User: How can an antibody grip a surface made mostly of strands, where aromatic rings lie among charged side chains and backbone groups that need polar partners? The target is a bacterial translation elongation factor EFTu-like domain-containing protein.

Target: MVVLGRAEVRATFKIPKHGFIAGCYVVEGEIRRNAKARVLRQTEVKFEGEFASLKHHTEDVREIRQGFECGIGLKGFNDIKVGDQIECFTTELVPVA

Starting Fv: VH: QVQLQESGGGLVQPRGSLKLSCAASGFTISNFYMNWVRQAPGKGLEWVARIADSIYGGATYYADSVRDRFTISRDDSQSMLYLQMNNLKTEDTGIYYCVRESQWQGFLYWGQGTTLTVSS VL: DIQLTQSPSSLAVSAGEKVTMNCKSSQNLFKKYYGKNALAWYRQKPGQSPKLLIYWASRRYSGVPDRFTGSGSGTDFTLTISSVQAEDLAVYYCKQFYKLSTFGGGTKLEIK

Predicted structure:
Amino acid sequence: MVVLGRAEVRATFKIPKHGFIAGCYVVEGEIRRNAKARVLRQTEVKFEGEFASLKHHTEDVREIRQGFECGIGLKGFNDIKVGDQIECFTTELVPVA
Amino acid sequence: QVQLQESGGGLVQPRGSLKLSCAASGFTISNFYMNWVRQAPGKGLEWVARIADSIYGGATYYADSVRDRFTISRDDSQSMLYLQMNNLKTEDTGIYYCVRESQWQGFLYWGQGTTLTVSS
Amino acid sequence: DIQLTQSPSSLAVSAGEKVTMNCKSSQNLFKKYYGKNALAWYRQKPGQSPKLLIYWASRRYSGVPDRFTGSGSGTDFTLTISSVQAEDLAVYYCKQFYKLSTFGGGTKLEIK
Repeated sequence: MVVLGRAEVRATFKIPKHGFIAGCYVVEGEIRRNAKARVLRQTEVKFEGEFASLKHHTEDVREIRQGFECGIGLKGFNDIKVGDQIECFTTELVPVA
Repeated sequence: QVQLQESGGGLVQPRGSLKLSCAASGFTISNFYMNWVRQAPGKGLEWVARIADSIYGGATYYADSVRDRFTISRDDSQSMLYLQMNNLKTEDTGIYYCVRESQWQGFLYWGQGTTLTVSS
Repeated sequence: DIQLTQSPSSLAVSAGEKVTMNCKSSQNLFKKYYGKNALAWYRQKPGQSPKLLIYWASRRYSGVPDRFTGSGSGTDFTLTISSVQAEDLAVYYCKQFYKLSTFGGGTKLEIK
């Protein structure tokens, strides 16, 4: 597992039939649309799975780097809360560096 | 620790010009929409101008009361926001605030303000 | 151009009393995509810059005491202070962020 970045949830929005959207700020690294997502609440992992969307304001984007705001949708997770951390990662099976 | 510090206010005659500055620290200024908001003495708040972040090419927006007289700009390398004000009028008198906009939380970070007085 | 009308323009109450102030918008502030109203409330204490209290009509900003409650939808919004304290002496502004930004005229709160 290689951590690519982390975003902090600053707002949440319930979209009928589409689930929750997290309004975020990227605090570290970057968020990539095609990577994996993990939701951390304090010390607890609340979700691990895939991004459903990644937006800056109204535009879909492939990636968003540290210091920008973004909107994040997660596939099948509706328990997102303000203060949660969304960790962006990729799975890597190369154990010898 | 986001900080915004305005400067450049002062006394100016009508039809004069003045340029306000806002030094930004603790964030990359071009990653956010930035705004100027003013407040005439004893009056309410009035939004003046907005400059978009770098993803939207720094597009600018103005209140009708200042359009064609004021120009908002920024210098990313110096982390500065500016407001060039031309053809000043007495109704432009007030405190001018530099404001960082959040699309999620609105006008969250404000400077302390700098005072412009337009008087003969 | 979205106009916000605040009422009352001023009021004076004793510490501990409940205060309600209103903000009316000339058009609907509901953002369909977000399922929320694009309305915020700010407090400006004497000699200070405005501070965010409430965003998206009802969400309290971090550190804002729970005596502050935002409510309403569409065109009609309310800020309520359940038990006013001396430190609440300020002017309160609503602001729309549906299209650009517009502030209401403010409600001045005085403590007797």

Reply: It has to combine packing with hydrogen bonding. Here H:W104 in CDR-H3 lies against target residues including F13, G23, C24 and E69, while CDR-H2 meets H56 and CDR-L1 meets F13. H: and L: mark the antibody's heavy and light chains, each numbered sequentially; unprefixed residues are the target's. Every structure and effect on binding is a computational judgment, not a measurement.

User: In what direction, if any, do H:Y56R and L:G35N move binding?

Reply: Upward, by prediction, so both enter the baseline. In CDR-H2, arginine keeps tyrosine's hydrogen bond to the H56 backbone and its contacts with H56, H57 and E59. In CDR-L1, where glycine has no steady contact, asparagine bonds to the K14 backbone and rests against P16. This step cannot separate their contributions.

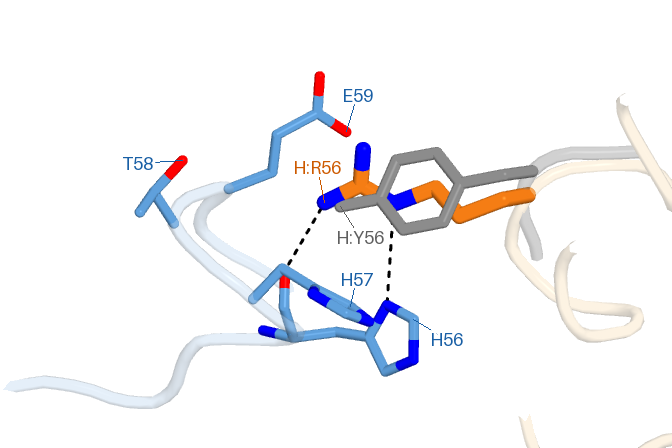
H:Y56R beside H56, H57, T58 and E59, with the old side chain gray, the new one orange and target residues blue. In every panel, a dashed line is a polar contact in that particular model; the discussion ignores those that don't recur across predictions.

User: Is H:Q103Y a stronger or weaker binder than the baseline?

Reply: Stronger in the model, and it carries forward. Both CDR-H3 residues lean on H57 and bond to E69 through their backbone. Meanwhile H:W104 gains a hydrogen bond to the C70 backbone, and L:R59 meets V82. The stiffer ring may seat the loop better.

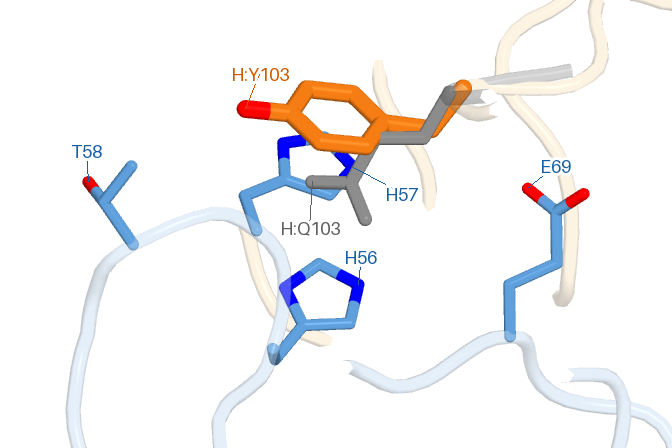
H:Q103Y with H56, H57, T58 and E69.

User: I'm tempted to drop L:Y34H. Would I miss a better binder?

Reply: No, predicted binding declines. This CDR-L1 tyrosine touches F13 and T58; histidine keeps only F13, and L:R59 leaves V82. A smaller, more polar ring probably covers this patch less well.

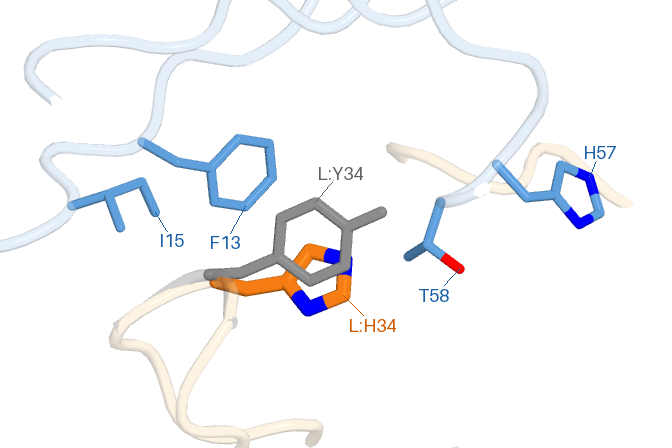
L:Y34H with F13, I15, H57 and T58.

User: Is H:R56E a gain or a loss?

Reply: Seemingly a wash, as computed, so arginine stays. Glutamate gives up the E59 salt bridge and the bonds to H56, but both it and H:Y33 gain hydrogen bonds to H57, which may compensate.

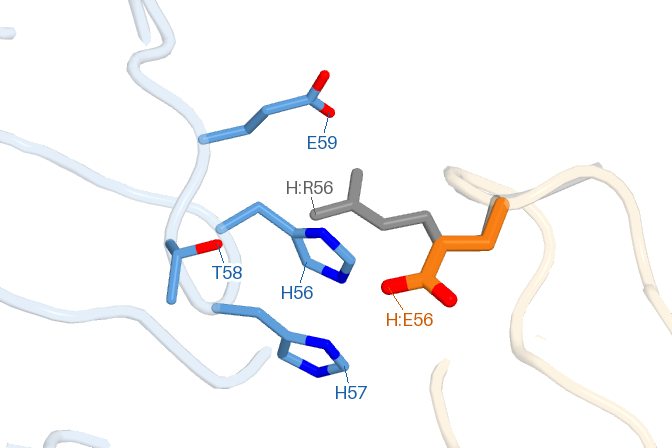
H:R56E with H56, H57, T58 and E59.

User: Would H:Y33F lose grip on the target?

Reply: No, its modelled grip stays the same, and the baseline stands. Either ring in CDR-H1 rests on H57, suggesting the hydroxyl adds little.

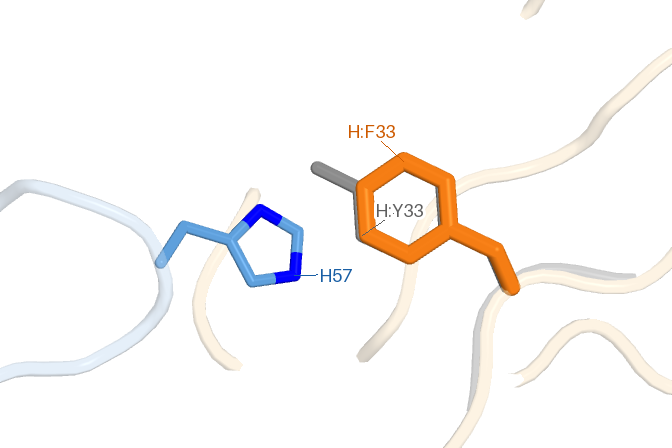
H:Y33F beside H57.

User: What do H:N31Q and H:S54L do to the strength of the complex?

Reply: Nothing notable is predicted, and neither is kept. In CDR-H1, the longer amide shifts its hydrogen bond from the backbone of G67 to that of Q66, still touching G67 and F68. In CDR-H2, serine grazes F68, and leucine only grazes R65 and F68.

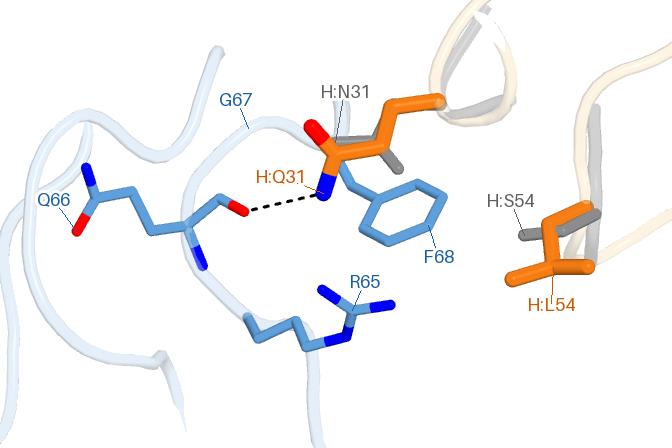
H:N31Q and H:S54L with R65, Q66, G67 and F68.

User: Which way does L:Y33D move binding?

Reply: Predicted binding stays put, as does the baseline. This CDR-L1 tyrosine lies against K55 and T58, whereas aspartate merely brushes I15, I21 and T58. The lost packing appears dispensable.

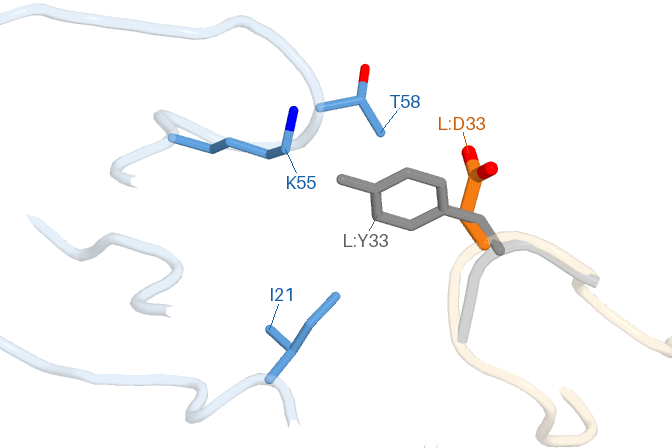
L:Y33D with I21, K55 and T58.

User: Is H:S54A with L:N35Y stronger or weaker?

Reply: About on par in the model, so neither carries forward. Alanine loses serine's faint touch on F68. Tyrosine trades the K14 backbone bond for contact with I15 while keeping P16, and L:Y34 reaches I21. Added packing may offset the missing bond.

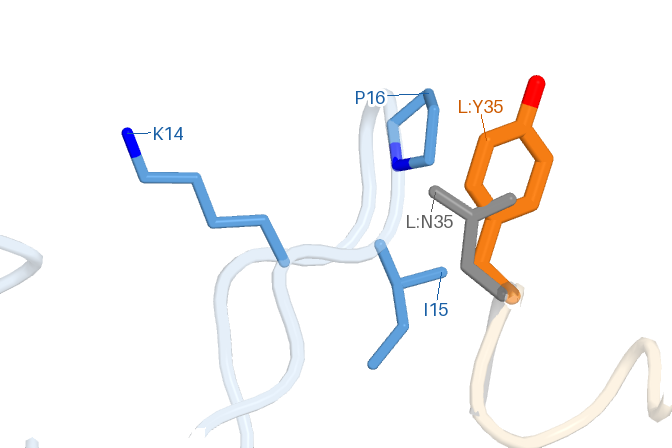
L:N35Y with K14, I15 and P16.

User: Would skipping L:Y33Q mean missing a better binder?

Reply: No, it is expected to bind about the same. Like aspartate, glutamine replaces packing against K55 and T58 with glancing contacts, again suggesting that this ring is optional.

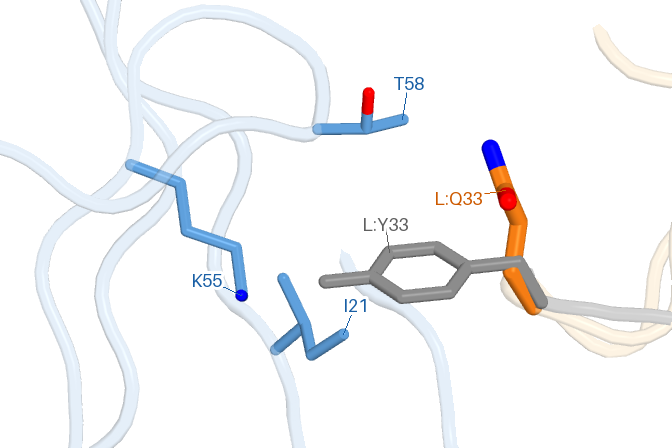
L:Y33Q with I21, K55 and T58.

User: Are H:F32L, H:Y33D and H:S54I together a gain or a loss?

Reply: A predicted gain, and all three join the baseline. Isoleucine settles against F68, which serine hardly reaches. In CDR-H1, leucine keeps E69 but loses Y25, and aspartate retains little of tyrosine's contact with H57. H:R56 now touches and bonds to H57, giving up its H56 backbone bond and E59 salt bridge, while H:N31 loses its G67 bond. Nonpolar cover for F68 may help, but with so many exchanges no single mutation earns the credit.

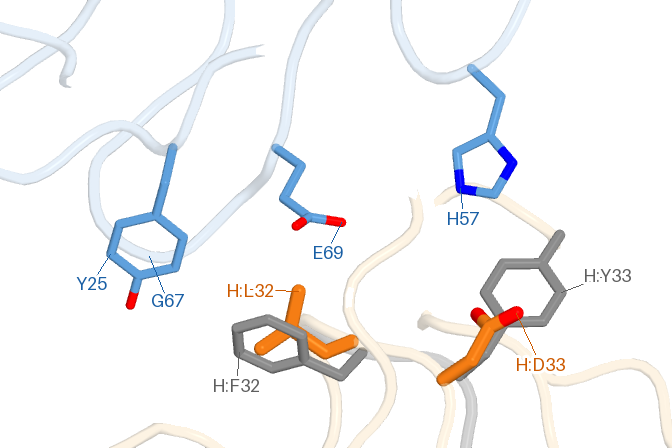
H:F32L and H:Y33D with Y25, H57, G67 and E69.

User: Would H:S102A with L:Y55L lose grip?

Reply: Yes, the computed grip loosens, so both are set aside. Alanine in CDR-H3 cannot make serine's hydrogen bond to E69. In the light framework, leucine loses tyrosine's bond to the R10 backbone and has no steady contact. H:Q105 also loses its bond to that backbone. Removing the hydroxyls plausibly costs polar anchoring, though either mutation could dominate.

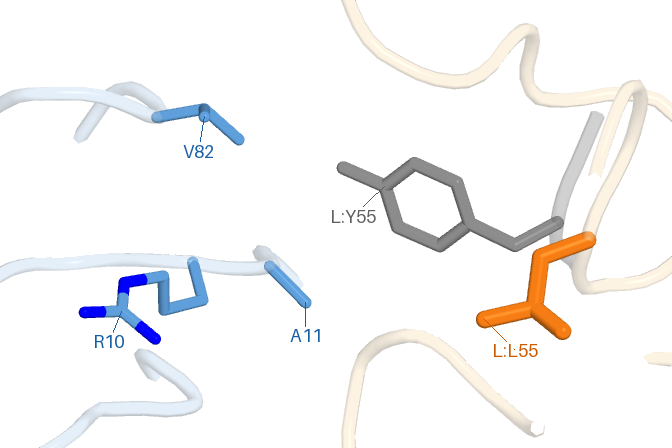
L:Y55L with R10, A11 and V82.

User: What does H:I54F do to the complex's strength?

Reply: Nothing notable in the prediction, and isoleucine stays. Phenylalanine fails to hold the F68 contact, which cautions against crediting that contact alone for the earlier gain.

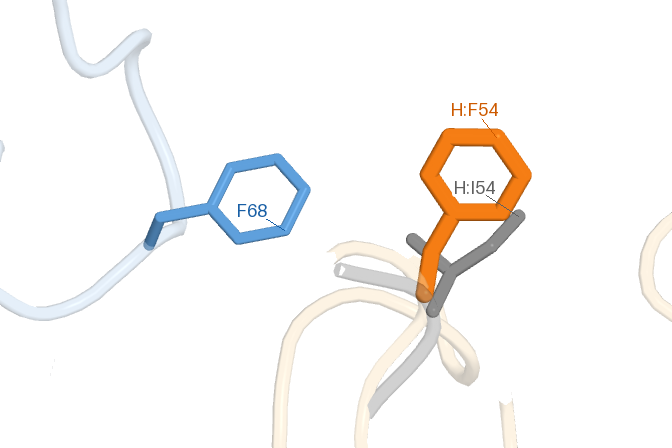
H:I54F beside F68.

User: In what direction do H:L32P and H:R100W move binding?

Reply: Neither way, as modelled, so the baseline holds. Proline loses leucine's contact with E69, while tryptophan in CDR-H3 lies against Y25, which arginine only skims. The changes may cancel, or both may matter little.

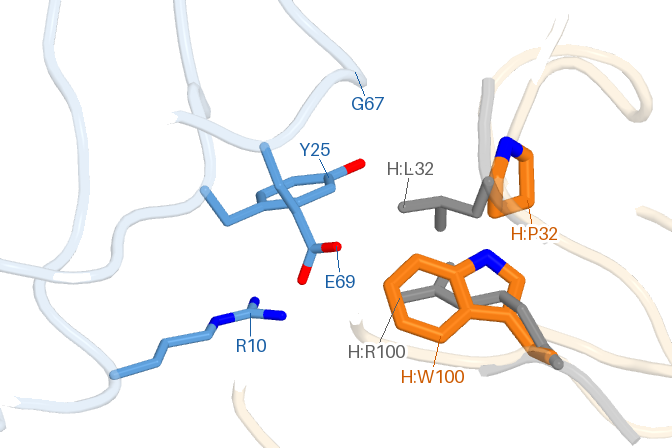
H:R100W and H:L32P with R10, Y25, G67 and E69.

User: Is H:I55L stronger or weaker than the baseline?

Reply: Neither, by prediction, and it is not adopted. Both isomers contact H56 and F68 from CDR-H2, so the position of the branch seems unimportant.

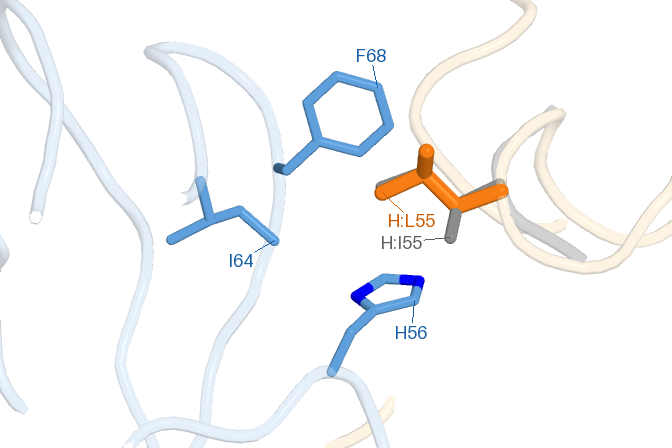
H:I55L with H56, I64 and F68.

User: If I drop L:N35M, do I miss an improvement?

Reply: No, computed binding is about the same. Methionine keeps P16 but loses the K14 backbone bond, further evidence that this bond is replaceable.

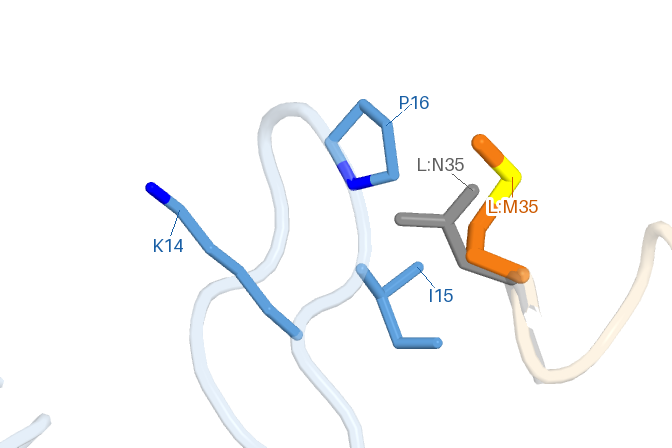
L:N35M with K14, I15 and P16.

User: Is H:D53N a gain or a loss?

Reply: Seemingly neither in the model, so aspartate remains. Both CDR-H2 side chains hydrogen-bond to H56, suggesting the charge is unnecessary. Elsewhere, L:Y34 gains contact with T58 and H:R56 loses its H57 bond.

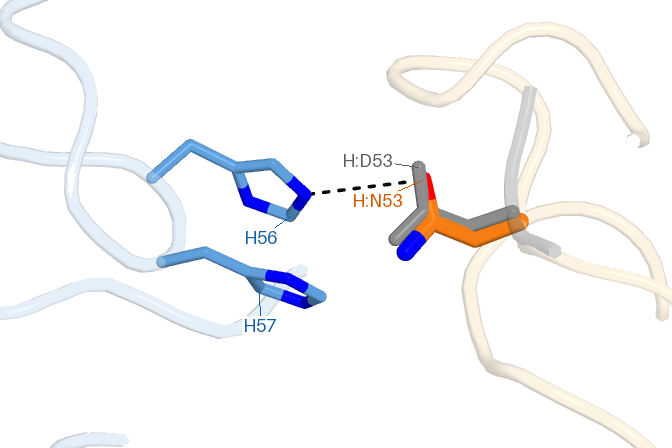
H:D53N with H56 and H57.

User: Would H:N31Q, H:L32N and L:K36R loosen the grip?

Reply: No, the predicted grip is unchanged, and none is kept. Glutamine adds a bond to the Q66 backbone, and arginine in CDR-L1 adds one to the T12 backbone while staying against F13. Asparagine loses leucine's E69 contact. Extra hydrogen bonds need not help, perhaps because they replace bonds to water.

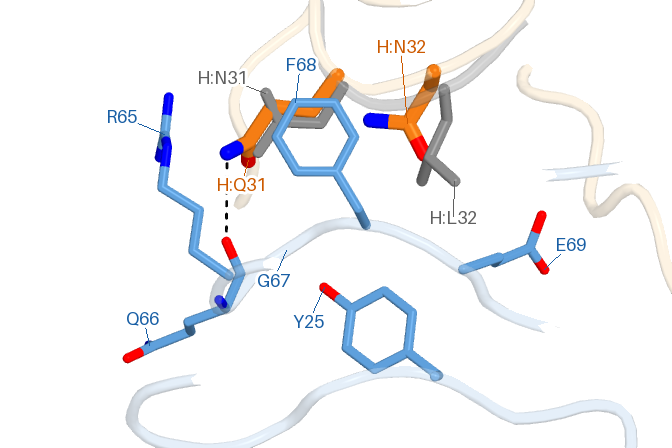
H:N31Q and H:L32N with Y25, Q66, G67, F68 and E69.

User: What do H:D53N, L:Y34D and L:N35T do to the strength of the complex?

Reply: They weaken it greatly in the prediction, so the baseline stands. Aspartate only skims F13 and I15, where tyrosine rests against F13. Threonine touches I15 and P16 but lacks the K14 bond, and H:N53 still bonds to H56. H:R100 comes close to the like-charged R10, while L:R59 gains bonds to T12. L:Y34D is the likeliest cause, since histidine there also hurts, H:D53N alone is neutral and L:N35 tolerates other replacements. This step does not isolate it, however.

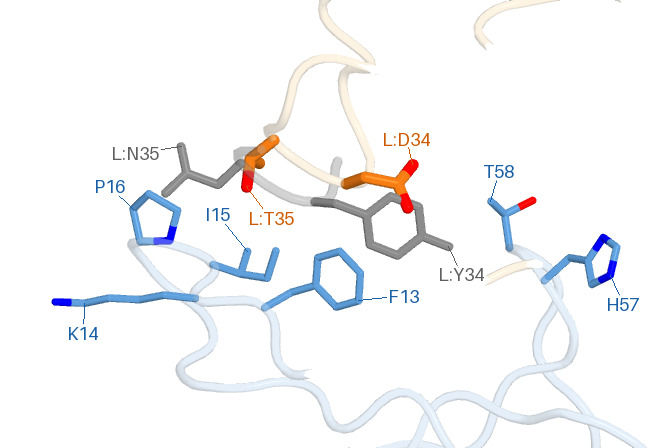
L:N35T and L:Y34D with F13, K14, I15, P16, H57 and T58.

User: Which design comes out best overall?

Reply: The one carrying H:F32L, H:Y33D, H:S54I, H:Y56R, H:Q103Y and L:G35N. It is predicted to bind far better than the start, with a confidently modelled interface.

Final Fv: VH: QVQLQESGGGLVQPRGSLKLSCAASGFTISNLDMNWVRQAPGKGLEWVARIADIIRGGATYYADSVRDRFTISRDDSQSMLYLQMNNLKTEDTGIYYCVRESYWQGFLYWGQGTTLTVSS VL: DIQLTQSPSSLAVSAGEKVTMNCKSSQNLFKKYYNKNALAWYRQKPGQSPKLLIYWASRRYSGVPDRFTGSGSGTDFTLTISSVQAEDLAVYYCKQFYKLSTFGGGTKLEIK

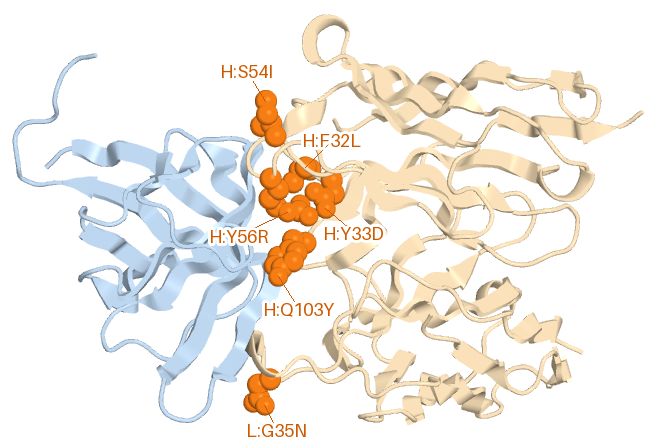
The whole final complex, with the target pale blue, the binder pale orange and side chains that differ from the start as orange spheres.

User: What does this target want from a binder?

Reply: The predictions favor an aromatic core with polar anchors. H:W104 spans the strands and bonds to the C24 and C70 backbones, though no mutation tests it. H:Y103 against H57 is the only improvement traced to a single mutation. L:Y34 covers F13 alongside L:K36 and L:W56, while the hydroxyls of H:S102 and L:Y55 bond to E69 and the R10 backbone.

Around H56 and F68, the favored design offers a hydrogen-bond partner at H:D53 and aliphatic side chains at H:I54 and H:I55. The mutations that improve predicted binding in groups are best kept together, although H:I54, H:R56 and L:N35 each tolerate substitution, as does L:Y33. The predictions argue against smaller polar or charged replacements for L:Y34, and against removing both anchoring hydroxyls at once.